# Antibody variants against a Bacillota cold shock protein

A lone tryptophan marks the binding site on this Bacillota cold shock protein, beside a patch of phenylalanines on β-strands bordered by charged loops. The binder is an antibody Fv. All structures and binding outcomes described here are computed, and none is measured.

Target sequence: MTQGTVKWFNADKGFGFIEIEGGDDVFVHFSAIQGEGFKSLEEGQKVTFDIEQGQRGAQAANVHKA

Starting design: VH: QVQLVQSGAEVKKPGASVKVSCKASGYTFIYHFHNWMRQAPGQGLEWMGWIISIIDEIKYADKFQGRVTFTLDTSISTAYMELSRLRSDDTAVYYCARDAESDTDEFDYWGQGTLVTVSS VL: DVVMTQSPLSLPVTLGQPASISCRSSQSLLNRNGYNSLHWYLQKPGQSPQLLIYKGSERFSGVPDRFSGSGSGTDFTLKISRVEAEDVGVYYCMQANADGATFGQGTKLEIK

The predicted pose of the binder on its target:
Amino acid sequence: MTQGTVKWFNADKGFGFIEIEGGDDVFVHFSAIQGEGFKSLEEGQKVTFDIEQGQRGAQAANVHKA
Amino acid sequence: QVQLVQSGAEVKKPGASVKVSCKASGYTFIYHFHNWMRQAPGQGLEWMGWIISIIDEIKYADKFQGRVTFTLDTSISTAYMELSRLRSDDTAVYYCARDAESDTDEFDYWGQGTLVTVSS
Amino acid sequence: DVVMTQSPLSLPVTLGQPASISCRSSQSLLNRNGYNSLHWYLQKPGQSPQLLIYKGSERFSGVPDRFSGSGSGTDFTLKISRVEAEDVGVYYCMQANADGATFGQGTKLEIK
């Protein structure tokens, strides 16, 4: 489990990036956001998540708003 | 530094196809939308569509649906646009551009353009 | 379909004088985050387009402060406070969203 802060999120295209301390920014797709029915994030939002390594690259999974 | 370098000018006959390449450097290729535009001589800019690797999505502008194909080779950070069944009014400079890292979809860096001339 | 309308289409300007270009959208360009998805590009003669202003009013890196953008929703303006010779070219406004992008017709700025 990793903690981060949303750097930016494009609500219309459904993706953005999460900043973490001491690491590269992490890509997040709206489908990884857990909880509420509205799947969006805001700049500066604190989140917890897992990093998954896939064929297309690393991205956030199981993203929870903190 | 962000850079997009396109393949060189091409001359084609009507009915042929053309494939233009757009090689990216200075950023993480898979995280950005890559857009294609064209500009006929003396005319304005026309958006053709976009492709993005990380979510495996493509969008074609309605006008080009069925004639244009976008592909990527992520191992060499290169986007491709192929236009088939060329006709004389496809003569244009073709540009690639990436979306910025933002929520407003501006195109912050563009390739230098590729002139495609379609003539008998 | 979003329609983007620029005026004027031709803009002869005396060196050192101000210039103003209008862009109107058939639909509001405010996105869900409250930002305008309206951007301005300059295409200098023989060159590819370059980003000048994004989000309606933000200058891109390296763009001189004589360029400014204003407006919101459907009506946007690009201003050049004092036109220089290097400002010659065609100016385009562009809207973008998840469905694609639409450019205005272009405004050709020339020194008279």

Binder residues carry H: for the heavy chain or L: for the light chain and are numbered sequentially along each. Target residues have no prefix. Each variant is made from, and compared with, the best design so far, called the reference.

## H:Tyr31Arg

H:Tyr31Arg, in CDR-H1, is predicted to strengthen binding and becomes the reference. The tyrosine rests on Phe17 and Phe27 and hydrogen-bonds to the Ala58 backbone. Arginine keeps the Phe17 contact and forms a salt bridge with Asp25, which probably outweighs repulsion from nearby Lys7.

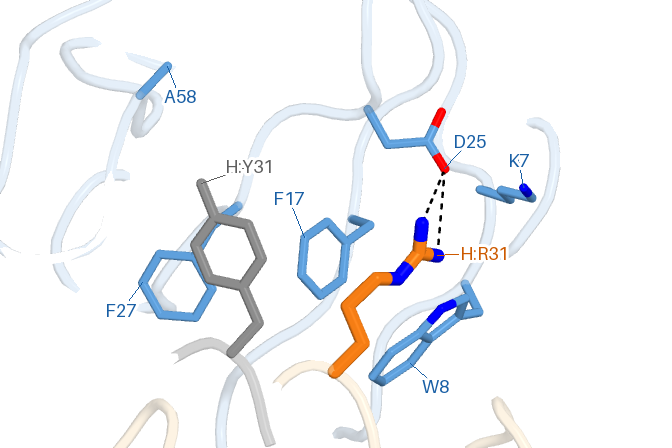
H:Tyr31Arg near Phe17 and Asp25, with the old side chain gray, the new one orange and target residues blue. These views use one predicted model apiece and draw its polar contacts as dashes; the text follows the consensus of the predictions, so the two can differ.

## H:Asp105Asn/L:Ser37Arg

The calculation favors H:Asp105Asn/L:Ser37Arg, and both mutations are carried forward. In CDR-H3, the aspartate pairs with Lys13 but lies near the like-charged Asp12, whereas neutral asparagine hydrogen-bonds to Asn10, Asp12 and Lys13. In CDR-L1, arginine replaces an unengaged serine and forms a salt bridge with Asp12. Either change could explain the gain.

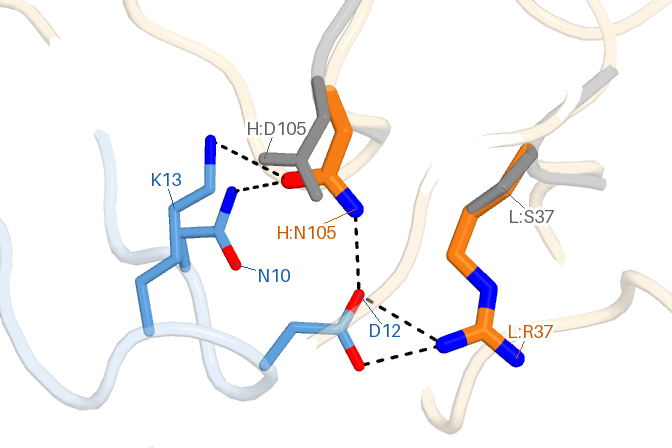
H:Asp105Asn/L:Ser37Arg with Asn10, Asp12 and Lys13.

## H:Arg31Asn

H:Arg31Asn is predicted to weaken binding. Asparagine still meets Phe17, but the shorter, neutral side chain loses the Asp25 salt bridge, a likely cause of the decline.

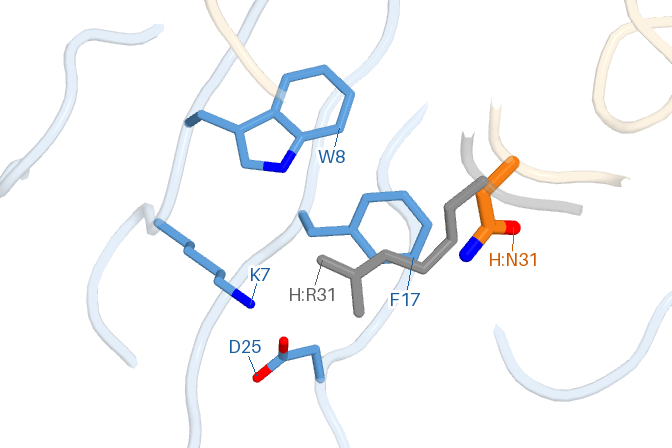
H:Arg31Asn beside Phe17 and Asp25.

## H:Asp99Trp

H:Asp99Trp, in CDR-H3, is disfavored by the calculation. Tryptophan lies against Lys13 where aspartate forms a salt bridge, and H:Asn105 loses its hydrogen bond to that lysine. Bulk appears to be a poor substitute for these polar contacts.

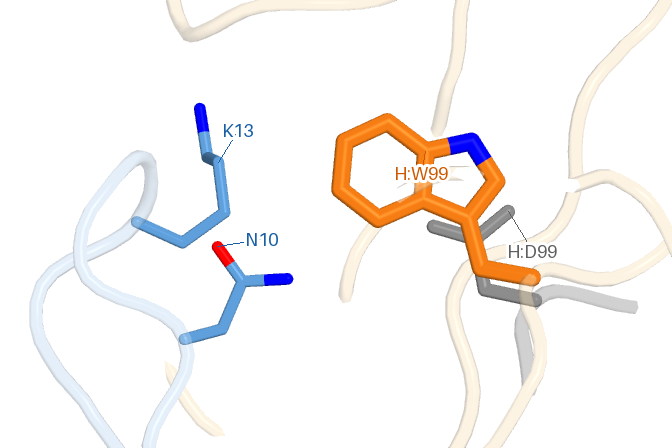
H:Asp99Trp near Asn10 and Lys13.

## H:Arg31Glu/H:Ile55Leu

H:Arg31Glu/H:Ile55Leu is predicted to weaken binding greatly. Glutamate retains Phe17 but cannot pair with the acidic Asp25. In CDR-H2, isoleucine touches Phe15 and Phe27, while the differently branched leucine reaches only Phe15. Both losses may contribute.

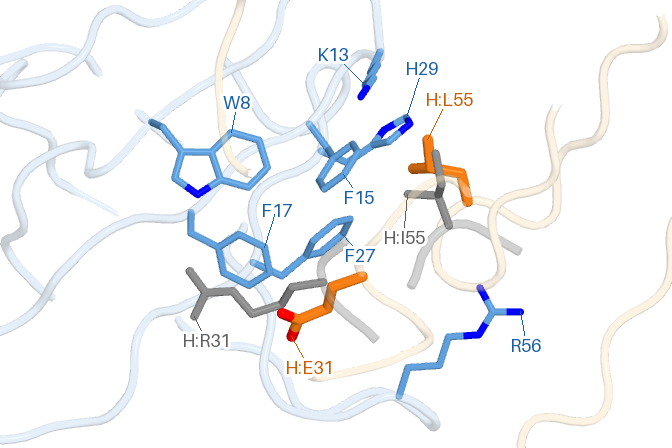
H:Arg31Glu/H:Ile55Leu with Phe15, Phe17 and Phe27.

## H:Asp56Tyr/H:Asp99Leu/H:Asn105Ser

The calculation strongly disfavors H:Asp56Tyr/H:Asp99Leu/H:Asn105Ser. Salt bridges from H:Asp56 to Arg56 and from H:Asp99 to Lys13 disappear, and serine holds only Asn10 among the asparagine's partners. The penalty plausibly reflects these accumulated polar losses.

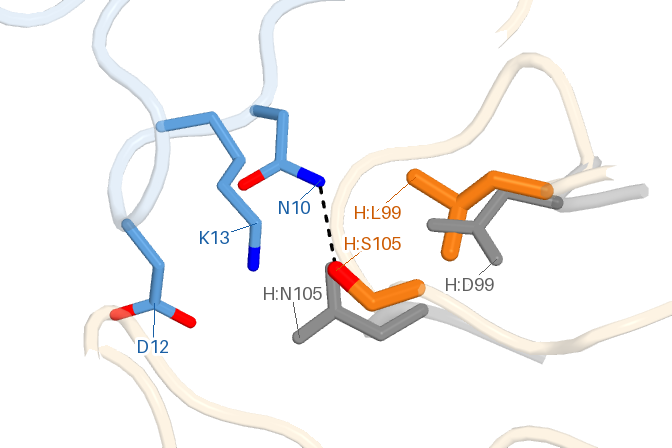
H:Asp99Leu/H:Asn105Ser beside Asn10, Asp12 and Lys13.

## H:Arg31Ser/H:Ile52Val/H:Ile55Leu

Predicted binding weakens with H:Arg31Ser/H:Ile52Val/H:Ile55Leu. Serine gives up the Asp25 salt bridge, the smaller valine loses Phe15, and leucine again misses Phe27. Charge pairing and hydrophobic coverage shrink together, so their effects cannot be separated.

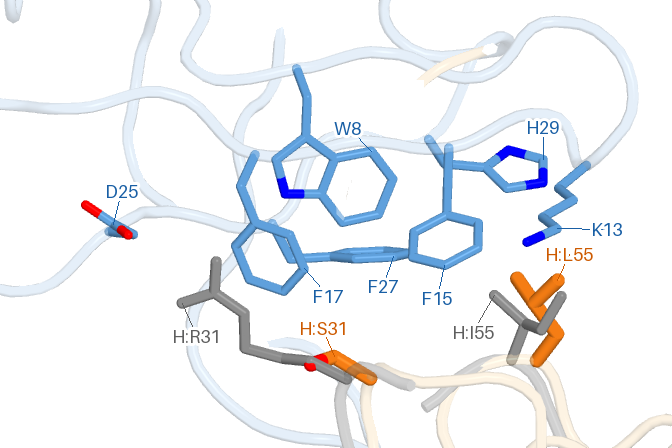
H:Arg31Ser/H:Ile55Leu near Phe15, Asp25 and Phe27.

## H:Ile55Glu/L:Asn33Tyr

H:Ile55Glu/L:Asn33Tyr is heavily disfavored by the calculation. Tyrosine preserves the Glu42 contact and adds hydrogen bonds to Ser40 and the Leu41 backbone. Glutamate, however, leaves Phe15 and Phe27 and only grazes His29, suggesting that a carboxylate suits this aromatic patch poorly.

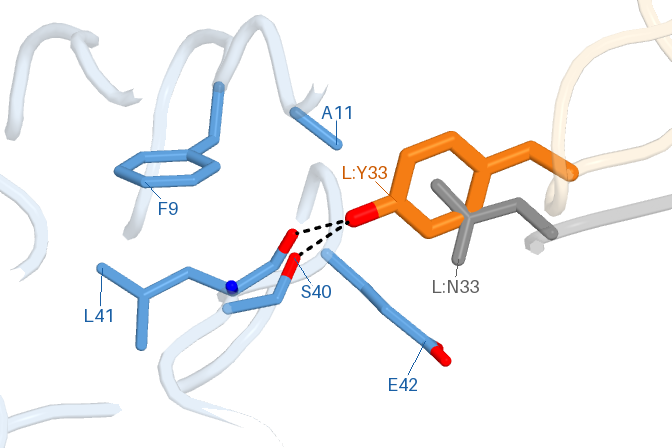
L:Asn33Tyr with Ser40, Leu41 and Glu42.

## L:Arg32Val/L:Ala98His

L:Arg32Val/L:Ala98His is predicted to weaken binding. Valine contacts Phe38 just as arginine does, but histidine in CDR-L3 loses alanine's contact with Asp12. The H:Asn105 hydrogen bond to Asp12 also disappears, so the larger residue may disturb the fit there.

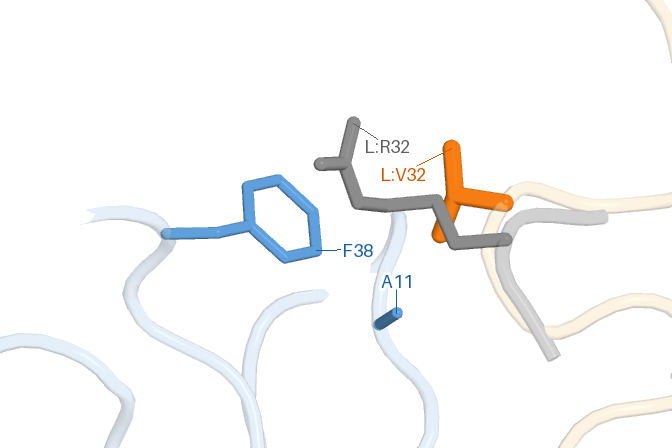
L:Arg32Val near Ala11 and Phe38.

## H:Ile52Trp

The calculation disfavors H:Ile52Trp. The indole adds Phe27 to the existing Phe15 contact, but H:Ile54 loses Phe15 and Phe17, and H:Ile55 loses Phe15. The large ring seems to displace its CDR-H2 neighbors.

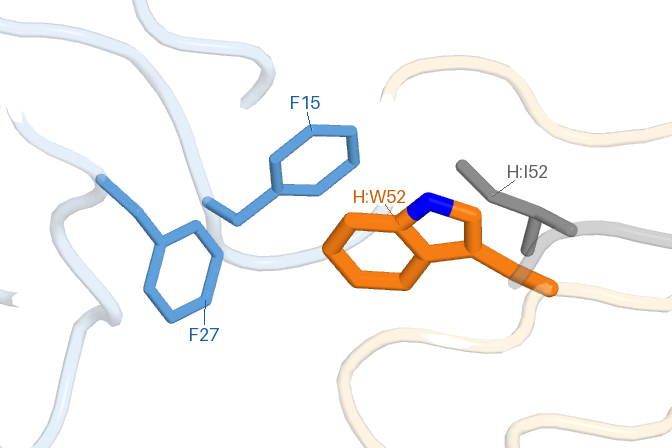
H:Ile52Trp beside Phe15 and Phe27.

## H:Arg31Gly

With H:Arg31Gly, predicted binding weakens sharply. Glycine offers Asp25 no partner and only skims Trp8 and Phe17. Asparagine and serine preserve Phe17 packing in variants with milder penalties, which suggests that this packing matters alongside charge.

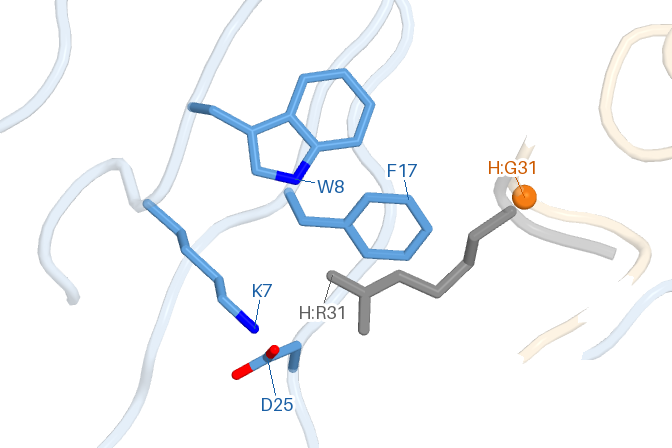
H:Arg31Gly with Trp8, Phe17 and Asp25.

## H:Asp103Leu/L:Arg32Phe

H:Asp103Leu/L:Arg32Phe is strongly disfavored by the calculation. Leucine settles against Phe9 and Asn10, which aspartate only brushes, while phenylalanine loses arginine's Phe38 contact. Elsewhere, H:Phe33 and H:Trp50 leave Lys13 as H:Ile55 and H:Glu57 engage it. These mixed changes do not clearly explain so large a penalty.

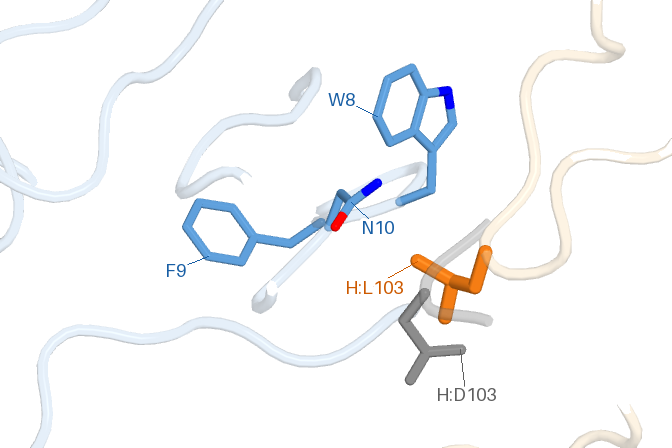
H:Asp103Leu near Trp8, Phe9 and Asn10.

## H:Asp99Phe/H:Asp103Ser

H:Asp99Phe/H:Asp103Ser is predicted to weaken binding. Serine stays as peripheral as the aspartate it replaces, whereas phenylalanine forfeits the Lys13 salt bridge and finds no lasting partner. That loss is the likelier cause.

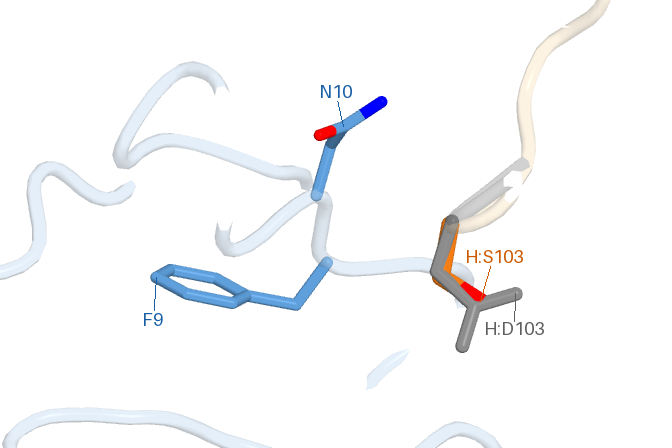
H:Asp103Ser beside Phe9 and Asn10.

## H:Phe33Val/H:Asp56Trp/H:Glu101Phe

H:Phe33Val/H:Asp56Trp/H:Glu101Phe is predicted to strengthen binding and becomes the reference. Where glutamate engages only Trp8, H:Phe101 lies against Lys7, Trp8 and Phe17 and hydrogen-bonds to Trp8 through its backbone. Valine preserves contact with Lys13 and Phe15, while tryptophan gives up the Arg56 salt bridge. Broader packing around Trp8 may drive the gain, but no variant isolates it.

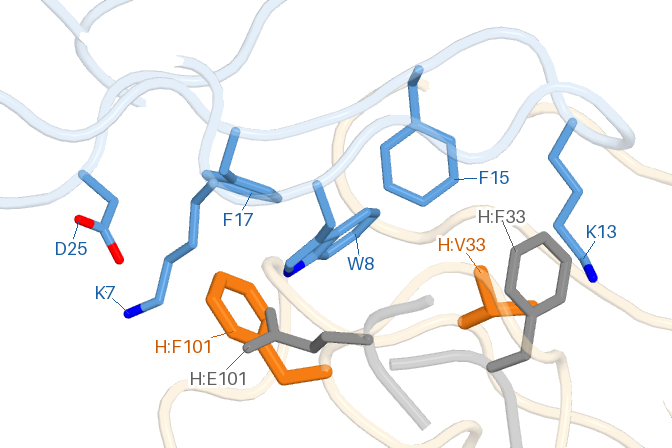
H:Phe33Val/H:Glu101Phe with Trp8, Lys13, Phe15 and Phe17.

## H:Asp99Glu/L:Tyr35Leu

The calculation disfavors H:Asp99Glu/L:Tyr35Leu. Glutamate maintains the Lys13 salt bridge, but leucine in CDR-L1 cannot reproduce tyrosine's hydrogen bond to Glu43. That loss may be responsible, along with reduced contact from H:Phe101 to Trp8 and Phe17.

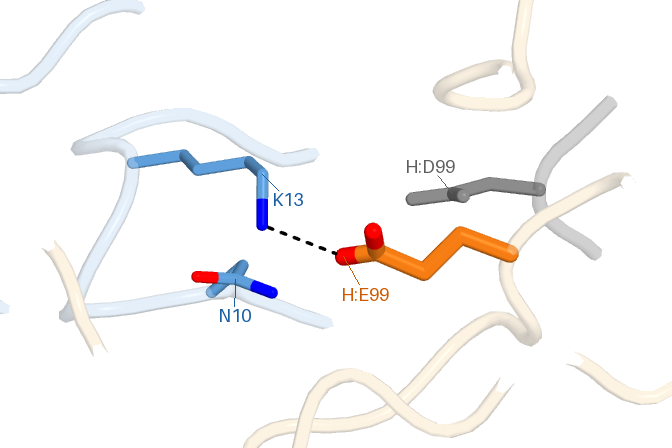
H:Asp99Glu near Asn10 and Lys13.

## H:Ser102Phe

H:Ser102Phe is predicted to weaken binding substantially. Serine makes only glancing contact with Trp8 and Asn10. Phenylalanine adds a backbone hydrogen bond to Asn10, but H:Phe101 loses Phe17 and its hydrogen bond to Trp8, and H:Asp103 leaves Trp8. The added bulk probably shifts CDR-H3.

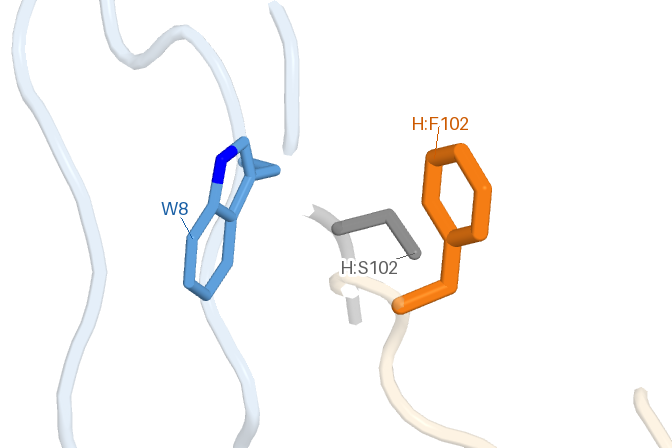
H:Ser102Phe beside Trp8.

## H:Asp99Glu/H:Phe101Glu

H:Asp99Glu/H:Phe101Glu leaves predicted binding essentially unchanged, and the reference stays. The Lys13 salt bridge persists, and H:Glu101 touches and hydrogen-bonds to Trp8, though it misses Lys7 and Phe17. Phenylalanine therefore appears dispensable, at least in this combination.

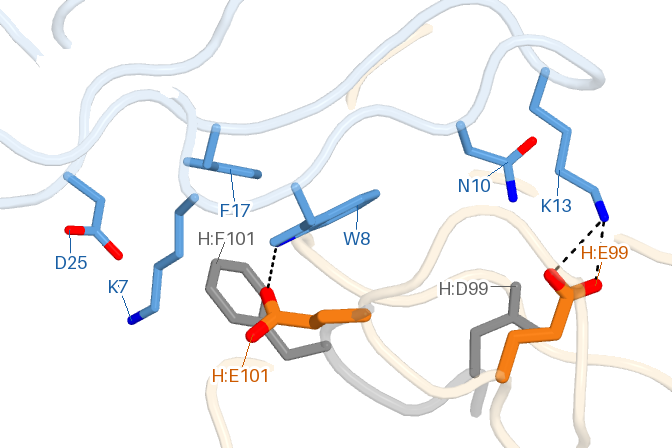
H:Asp99Glu/H:Phe101Glu with Trp8, Lys13 and Phe17.

## H:Glu57Ser/H:Phe101Leu/L:Tyr35His

H:Glu57Ser/H:Phe101Leu/L:Tyr35His is disfavored by the calculation. Serine removes only a marginal His29 contact. Leucine reaches Trp8 alone, without a hydrogen bond, and histidine loses the hydrogen bond to Glu43. These last two changes are the more plausible causes.

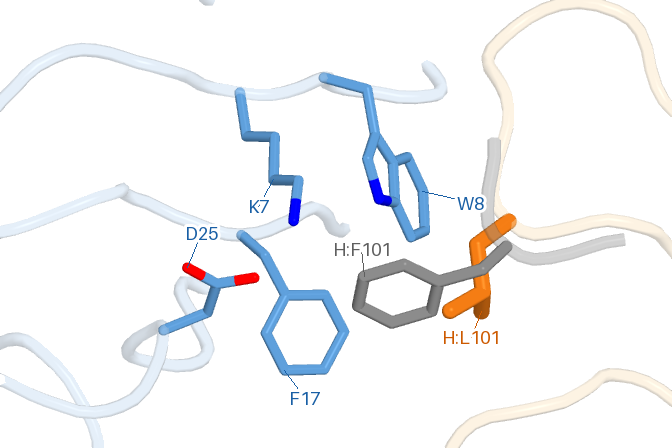
H:Phe101Leu near Lys7, Trp8 and Phe17.

## Final design and target preferences

The best design carries H:Tyr31Arg/H:Phe33Val/H:Asp56Trp/H:Glu101Phe/H:Asp105Asn/L:Ser37Arg. The calculation strongly favors it over the start and models its interface with confidence.

Final sequence: VH: QVQLVQSGAEVKKPGASVKVSCKASGYTFIRHVHNWMRQAPGQGLEWMGWIISIIWEIKYADKFQGRVTFTLDTSISTAYMELSRLRSDDTAVYYCARDAFSDTNEFDYWGQGTLVTVSS VL: DVVMTQSPLSLPVTLGQPASISCRSSQSLLNRNGYNRLHWYLQKPGQSPQLLIYKGSERFSGVPDRFSGSGSGTDFTLKISRVEAEDVGVYYCMQANADGATFGQGTKLEIK

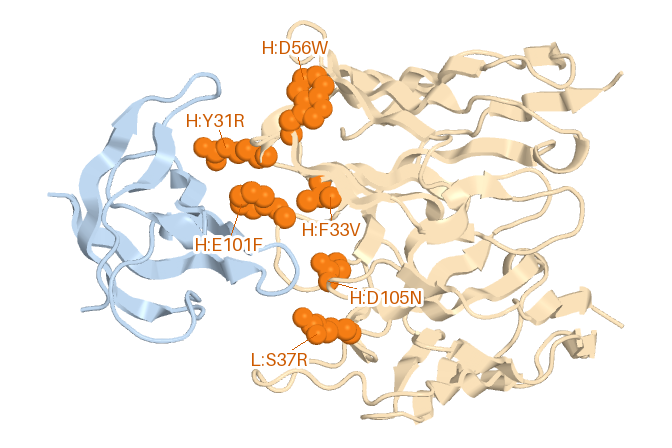
The final complex, with the target pale blue, the binder pale orange and side chains that differ from the start as orange spheres.

The predictions favor hydrophobic coverage of the aromatic strands. H:Ile52, H:Ile54 and H:Ile55 cover Phe15 and Phe27. Trp8 is served by H:Phe101, although a hydrogen-bonding glutamate appears acceptable. The long, basic H:Arg31 spans Phe17 and Asp25, meeting the latter's backbone in the final model.

Around this patch, they favor complementary polar groups: an acid at H:99 for Lys13, H:Asn105 with L:Arg37 around Asp12, and H:Asn105 also serving Asn10. L:Tyr35 supplies a hydrogen bond to Glu43.

The predictions argue against shortening H:Arg31, placing hydrophobic residues at H:99, or adding large rings at H:52 or H:102. Variants replacing H:Ile55, L:Tyr35 or L:Ala98 are also disfavored, though always alongside other mutations.